# Side-chain swaps in a minibinder against a bacterial recombinase family protein

The target is a bacterial recombinase family protein.

Target sequence: MADTKSSRVIGYACEDEEIALQVDALRNEGVSIIYMEKNDDLDLRPELDRCLASLTDGDTLIVYGIDRIAKSVRDFITVAVMASGLGASIRSLTQPVDTSGPAGALLVKVLKEVVALEERTLNGPLTERAVS

Starting binder sequence: SRRREMRRIFELLREAARAAIANGDVTAEEFESFLRDFARWFARSLKREGGPDSFFSEDDWEAFFEFVFEFLEEEKRQ

Predicted structure:
Amino acid sequence: MADTKSSRVIGYACEDEEIALQVDALRNEGVSIIYMEKNDDLDLRPELDRCLASLTDGDTLIVYGIDRIAKSVRDFITVAVMASGLGASIRSLTQPVDTSGPAGALLVKVLKEVVALEERTLNGPLTERAVS
Amino acid sequence: SRRREMRRIFELLREAARAAIANGDVTAEEFESFLRDFARWFARSLKREGGPDSFFSEDDWEAFFEFVFEFLEEEKRQ
């Protein structure tokens, strides 16, 4: 039996009024571990940081909804592109978002281009915009 | 320009989507449903964030999704 080929299915949940619903749904998907954020102040998310740091090629990170892993558009773009760079995918249980699936992969292509463009913009014309 | 960059990103998505639909990996209906759910969350999130520190404004993204939905409507009629 190969000891390096298994792809993990990992859960991330936020402790809020729906925590039991999140955990039940994630367990039904067969996750190997659930990283559970206990802090209702989402400015600091140490469990998400640990979760993302653990990702390897082939892993799938499952959340109950996009709003449980991202509090903003920029936040989601960062998480999705980071996971993709590690060879992992993100899947939402309440939206048809699965970055390993064809629809999600198409979205990730767009998000990667946005990141690349913003990096060029911050390095170049950002000063011009700030003056205006 | 913002318009030129948004057009380039749309063209990239259109090409990739056309191939995925032609291969049977996803239907136009499935992709539209996915994007409408994402766009809804996206719009709510942009409203809460307020400031437009990104290269593309809320209006730029709204136009982008409109172009994509028009493209997908055409694909459904093929």
């Amino acid at each position: 039996m190969a000891d390096t080929k298994s792809s993990r299915v990992i859960g991330y949940a936020c402790e809020d009024e729906e925590i039991a619903l999140q955990v039940d749904a994630l367990r039904n998907e067969g996750v190997s571990i659930i990283y559970m954020e206990k802090n209702d102040d989402l400015d600091l998310r140490p469990e998400l940081d640990r979760c993302l740091a653990s990702l390897t090629d082939g892993d799938t990170l499952i959340v109950y909804g996009i709003d449980r892993i991202a509090k903003s558009v920029r936040d989601f773009i960062t998480v999705a592109v980071m996971a993709s760079g590690l060879g992992a995918s993100i899947r939402s249980l309440t939206q048809p978002v699965d970055t390993s699936g064809p629809a999600g992969a198409l979205l990730v292509k767009v998000l990667k281009e946005v990141v690349a463009l913003e990096e060029r913009t911050l390095n170049g014309p950002l000063t011009e915009r700030a003056v205006s | 320009s913002r318009r030129r960059e948004m057009r380039r990103i749309f063209e990239l998505l259109r090409e990739a989507a056309r191939a995925a639909i032609a291969n049977g990996d996803v239907t136009a209906e499935e992709f539209e449903s996915f994007l409408r759910d994402f766009a809804r969350w996206f719009a709510r999130s942009l409203k809460r964030e307020g400031g437009p520190d990104s290269f593309f404004s809320e209006d730029d993204w709204e136009a982008f999704f409109e172009f994509v939905f028009e493209f997908l409507e055409e694909e459904k009629r093929q």

All structures and binding effects described here are computed predictions, not experimental measurements.

## The first two helices and the loop that follows

Step 1 combines Ala16Gly, Asp37Trp and Phe55Leu in the starting binder, and the modelled interface deteriorates sharply. These positions, in helix 1, helix 2 and the following loop, originally meet target Lys109, Pro96 and Leu117, respectively. The variant has no reliable placement, so the swaps cannot be judged separately.

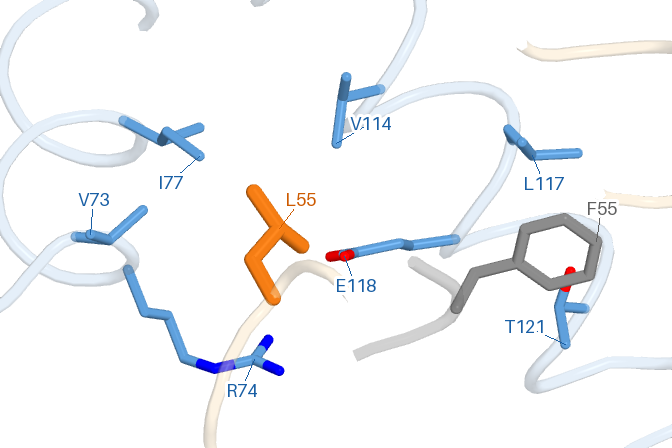
Phe55Leu, overlaid on the earlier pose near target Val114, Leu117 and Thr121, with the old side chain gray, the new one orange and target residues blue. Each close-up shows one of several predicted models, with close polar atoms joined by dashes; some don't hold up in repeat predictions, and the text doesn't count them.

Step 2 makes Ala16Gly, Phe42Tyr and Leu46His, and predicted binding is much weaker. Binder Phe42 and Leu46 had covered target Val73 from helix 2, but the model cannot place this variant with confidence. Polar groups may suit that valine poorly, and glycine may loosen helix 1.

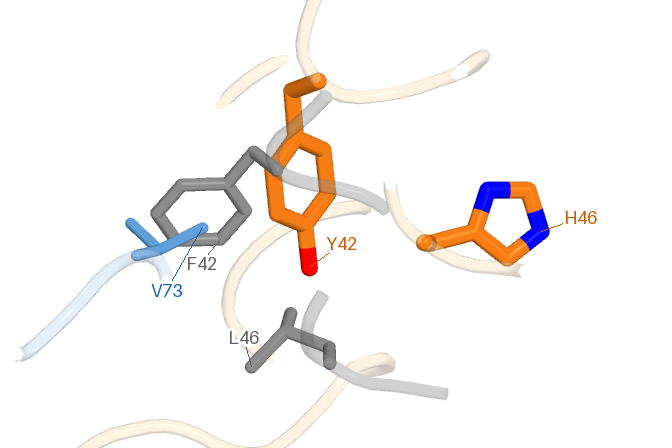
Phe42Tyr and Leu46His beside target Val73.

With Arg8Gln, Ile9Val and Glu49Asp in step 3, predicted affinity falls. In binder helix 1, Gln8 loses arginine's salt bridge to target Glu113, and Val9 meets Val114 instead of Val110 and Glu113. In helix 2, Asp49 gives up a hydrogen bond to the target's Val73 backbone. Any of these could contribute, and the starting binder remains the best design so far.

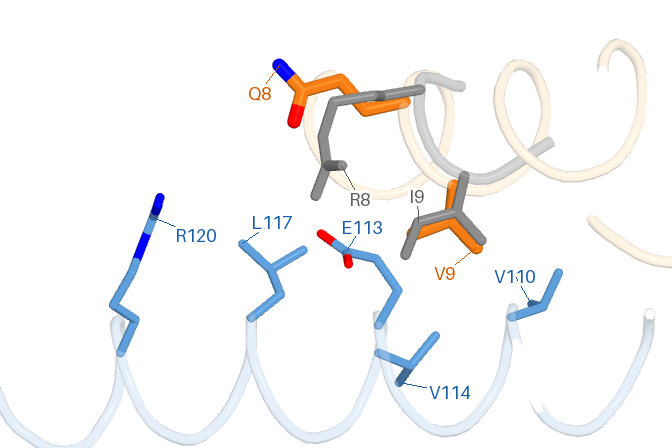
Arg8Gln and Ile9Val near target Val110, Glu113, Val114 and Arg120.

Step 4, Phe31Leu, is predicted to be beneficial and is carried forward. Both side chains lie against target Ala103 and Leu106, while binder Tyr-sized neighbour Phe34 gains contact with Asp98. The smaller leucine may let helix 2 settle more comfortably. The gain comes despite a lost salt bridge between binder Glu5 and target Arg120.

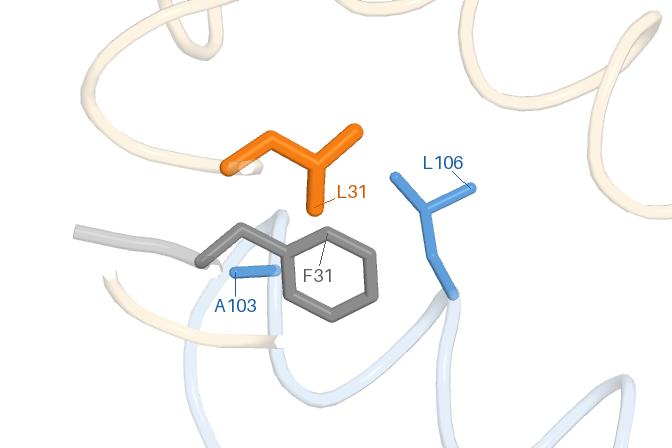
Phe31Leu beside target Ala103 and Leu106.

Step 5 adds Arg4Asp, Phe34Tyr and Ser54Ile, and the modelled interface improves. Binder Tyr34 keeps the ring's contacts with target Asp98, Ala103, Gly104 and Leu107 and adds a hydrogen bond to the Asp98 backbone. In the loop, Ile54 rests against target Val73, Arg74 and Ile77, where serine only grazed the surface. Binder position 4 has no lasting contact either way. The hydrogen bond and hydrophobic cover are plausible causes, though neither is isolated. All three swaps join Leu31 in the best design so far.

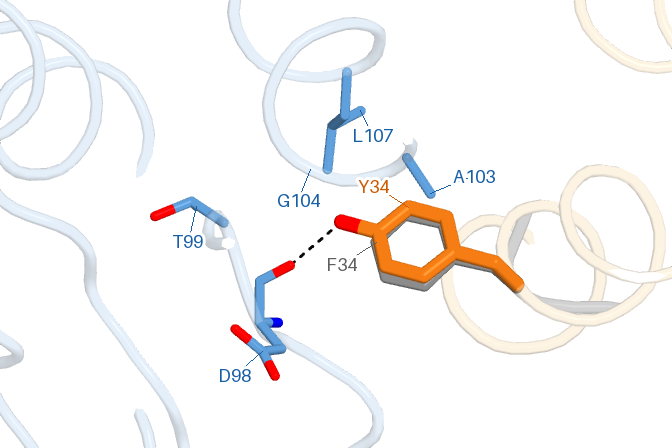
Phe34Tyr among target Asp98, Ala103, Gly104 and Leu107.

## Edges of the interface and the face of helix 1

Asp25Gln, in step 6, is predicted to be neutral and is not kept. Either residue, in the loop after binder helix 1, touches target Pro102, suggesting that this contact needs no charge.

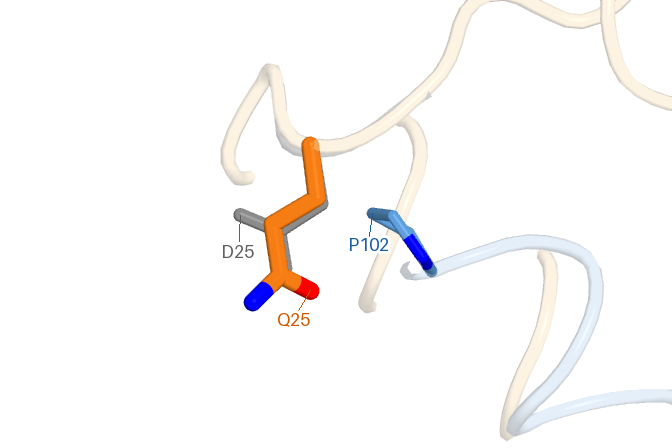
Asp25Gln next to target Pro102.

Step 7 tries Ser45Arg, and predicted affinity is about the same. Serine in binder helix 2 only brushes target Val73, whereas arginine lies against it, forms a salt bridge with Asp67 and hydrogen-bonds to the Lys71 backbone. Meanwhile the binder's loop rearranges its contacts, losing the Asp53 backbone hydrogen bond to target Arg74. Gains and losses may cancel, and Ser45 stays.

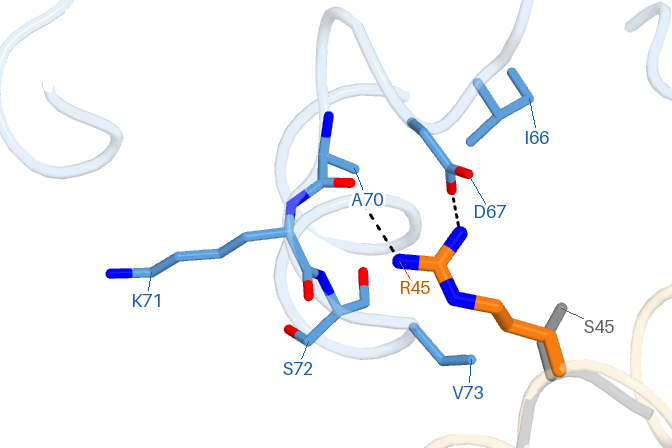
Ser45Arg near target Asp67, Lys71 and Val73.

In step 8, Ile9Val, Leu12Phe and Phe56Leu make the binder much less likely to bind, by the model. Binder Val9 scarcely reaches target Val110 and Glu113, and Leu56 in the loop loses the hold on Leu117. Phe12 retains leucine's contacts with target Lys109 and Glu113. Thinner hydrophobic cover of this target helix is a likely cause, but no single swap can be blamed.

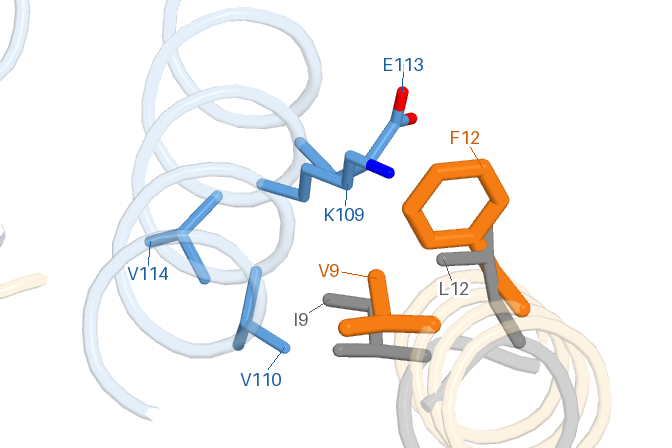
Ile9Val and Leu12Phe facing target Lys109, Val110, Glu113 and Val114.

Step 9 tests Glu49Asp alone, with little change in predicted binding. This time the shorter binder side chain keeps both the contact with target Ser72 and the hydrogen bond to the Val73 backbone. That points toward the helix 1 swaps in step 3, although the background now differs. Glu49 is retained.

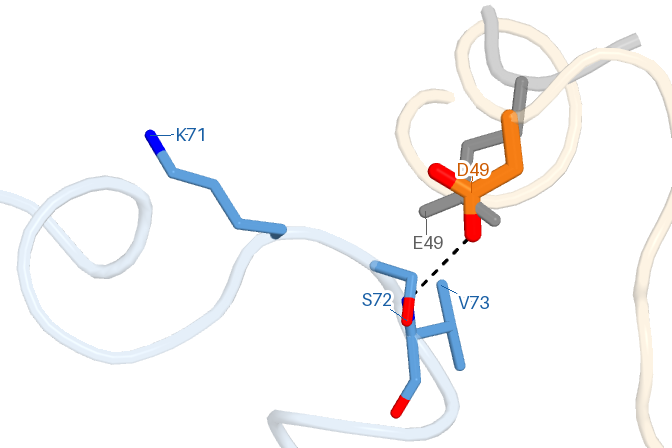
Glu49Asp beside target Ser72 and Val73.

Leu13Phe, in step 10, leaves predicted affinity essentially unchanged and is set aside. The ring meets target Leu106 and Val110 just as leucine does, so this helix 1 position appears to accept either hydrophobic shape.

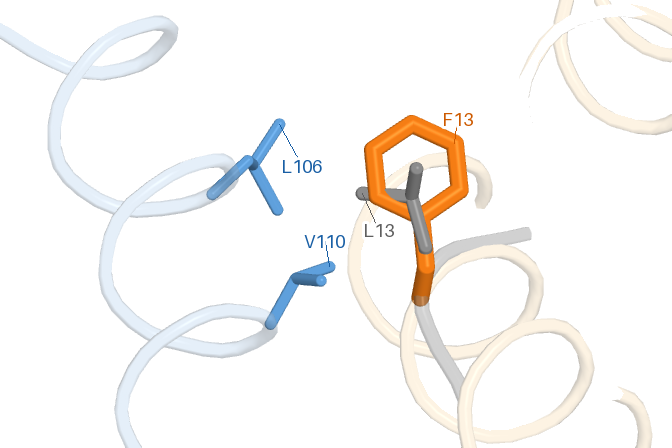
Leu13Phe against target Leu106 and Val110.

## The loop after helix 2 and its neighbours

Step 11 brings Phe38Met, Ile54Ser and Phe55Trp, and predicted affinity falls steeply. Beforehand, binder Phe38 in helix 2 covers target Val97 and Leu107, Ile54 covers Val73, Arg74 and Ile77, and Phe55 meets Leu117 and Thr121. The variant yields no dependable complex, perhaps because several hydrophobic contacts are disturbed at once.

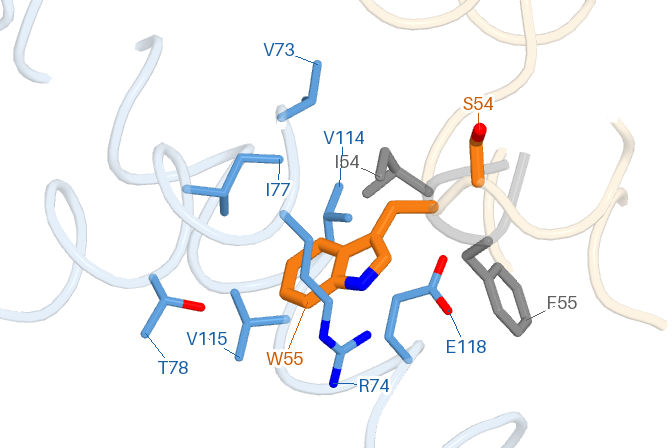
Ile54Ser and Phe55Trp near target Val73, Arg74, Ile77 and Val114.

Step 12 isolates Phe56Leu, which is predicted to be deleterious. Binder Leu56 still touches target Leu117 and also reaches Val114, so the contacts do not explain the decline. The swap may account for part of the loss in step 8.

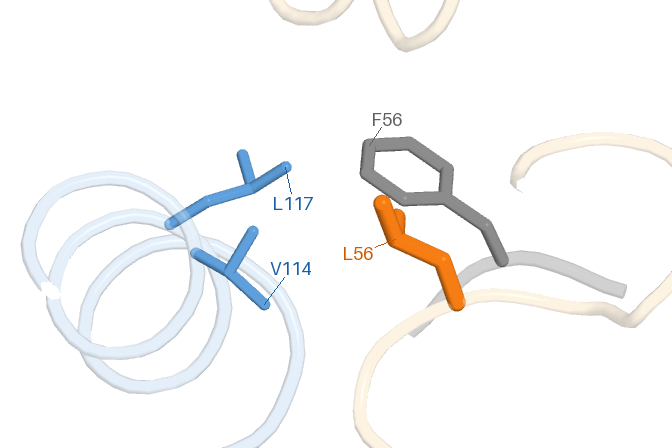
Phe56Leu beside target Val114 and Leu117.

With Ser45Asn in step 13, predicted binding is weaker. Asparagine, like serine, only skims target Val73, while binder Trp61 in helix 3 loses contact with Val110. No local cause is evident, though asparagine is generally a poor helix former.

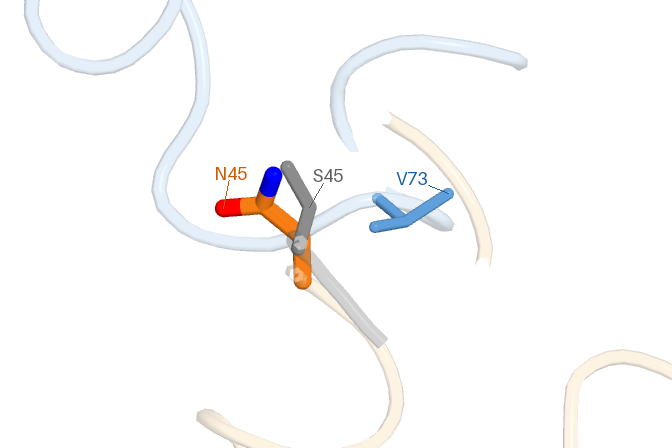
Ser45Asn near target Val73.

Step 14 combines Leu13Phe, Asp37His and Phe55Asp, and the modelled interface deteriorates. Binder Phe13, neutral on its own, keeps its contacts, and His37 still meets target Pro96. Asp55, however, gives up target Leu117 and Thr121 and lies at the fringe of the like-charged Glu118. Replacing that ring with an acid is the likeliest cause, though it is not tested alone.

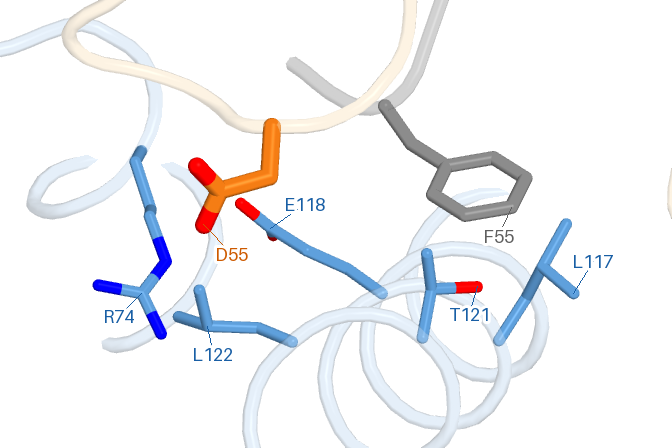
Phe55Asp near target Leu117, Glu118 and Thr121.

## Aromatic side chains across the binding face

In step 15, Phe64Ala makes predicted binding far weaker. The ring in binder helix 3 touches target Val110, which alanine cannot reach. Helix 1 also loses its contacts with target Lys109 and its salt bridge to Glu113, suggesting that Phe64 braces the binder as well as covering the target.

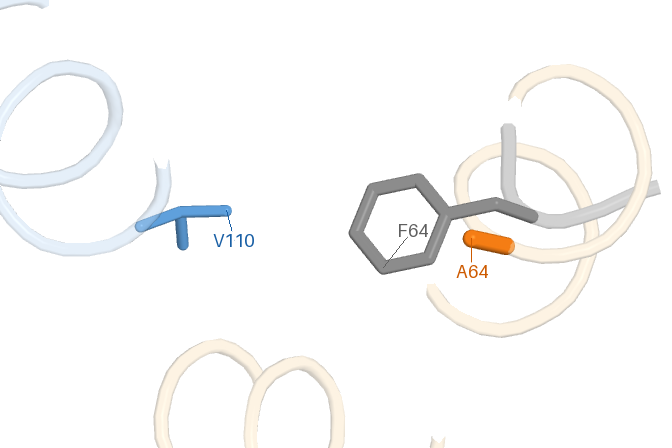
Phe64Ala facing target Val110.

Phe56Tyr, in step 16, is predicted to be strongly deleterious. The binder's ring still meets target Leu117, but nearby Ile54 loses Val73 and Ile77. Since leucine also fares worse, the loop may need both phenylalanine's shape and its lack of a polar group.

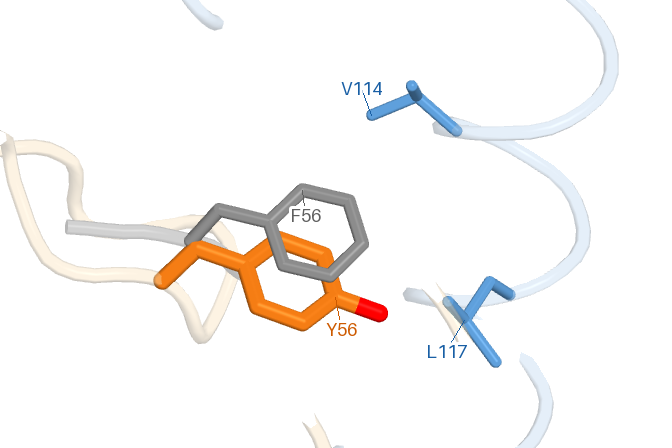
Phe56Tyr beside target Val114 and Leu117.

Step 17 makes Trp41Phe, and predicted affinity drops sharply. Tryptophan in binder helix 2 spans target Ile66, Phe76, Gln95, Pro96 and Val97. The smaller ring loses Phe76 and Pro96, and helix 1 slips off target Lys109. This broad hydrophobic site appears to need the full indole.

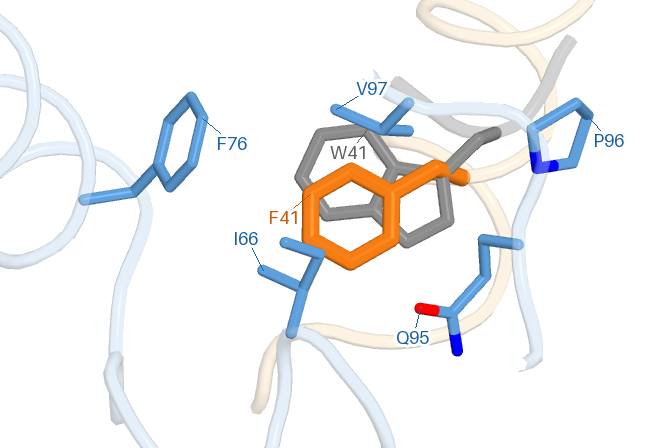
Trp41Phe among target Ile66, Phe76, Gln95, Pro96 and Val97.

After Phe42Gly in step 18, the binder is far less likely to bind, by the model. Its contacts with target Val73 and Ile77 at this position vanish, the pose shifts, and binder Arg8 loses its salt bridge to Glu113. Glycine probably both leaves a gap and destabilizes helix 2.

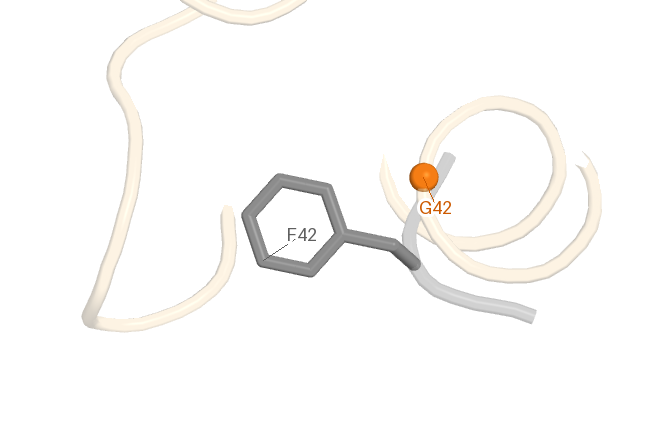
Phe42Gly, with the old binder overlaid on the new pose and no target residue close enough to draw.

## The resulting complex

The best design overall comes from step 5 and carries Arg4Asp, Phe31Leu, Phe34Tyr and Ser54Ile. Its predicted binding is far stronger than the starting binder's, and its interface is modelled with confidence.

Final binder sequence: SRRDEMRRIFELLREAARAAIANGDVTAEELESYLRDFARWFARSLKREGGPDIFFSEDDWEAFFEFVFEFLEEEKRQ

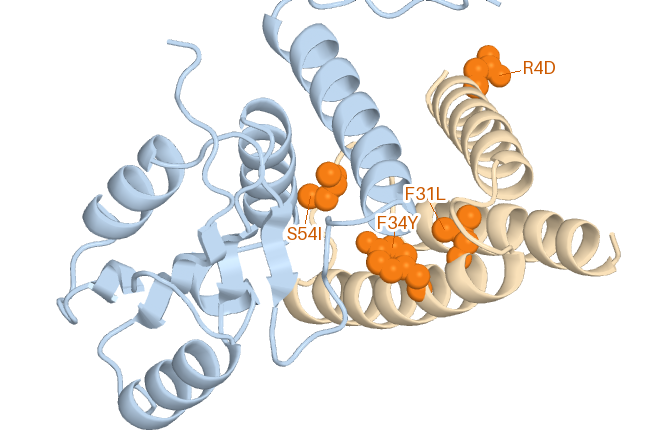
The final complex, with the target pale blue, the binder pale orange and side chains that differ from the start as orange spheres.

## What the target wants from a binder

The predictions favor a broad hydrophobic face built on aromatic side chains. Single swaps support binder Trp41 at target Ile66, Phe76 and Pro96, Phe42 at Val73 and Ile77, Phe56 at Leu117, and Phe64 at Val110. Leucine is preferred to phenylalanine at binder position 31, beside target Ala103 and Leu106.

Combined swaps give less certain support to binder Tyr34, which hydrogen-bonds to the target's Asp98 backbone, and to hydrophobic Ile9, Ile54 and Phe55. The same holds for the salt bridge from binder Arg8 to target Glu113. Binder positions 13, 25 and 49 tolerate the conservative changes tried, and the added polar contacts of Arg45 bring no net predicted gain.

The predictions argue against shrinking the aromatic anchors, adding a hydroxyl at binder position 56 or placing asparagine at 45. More tentatively, they also disfavor an acid at 55 and glycine within the contacting helices.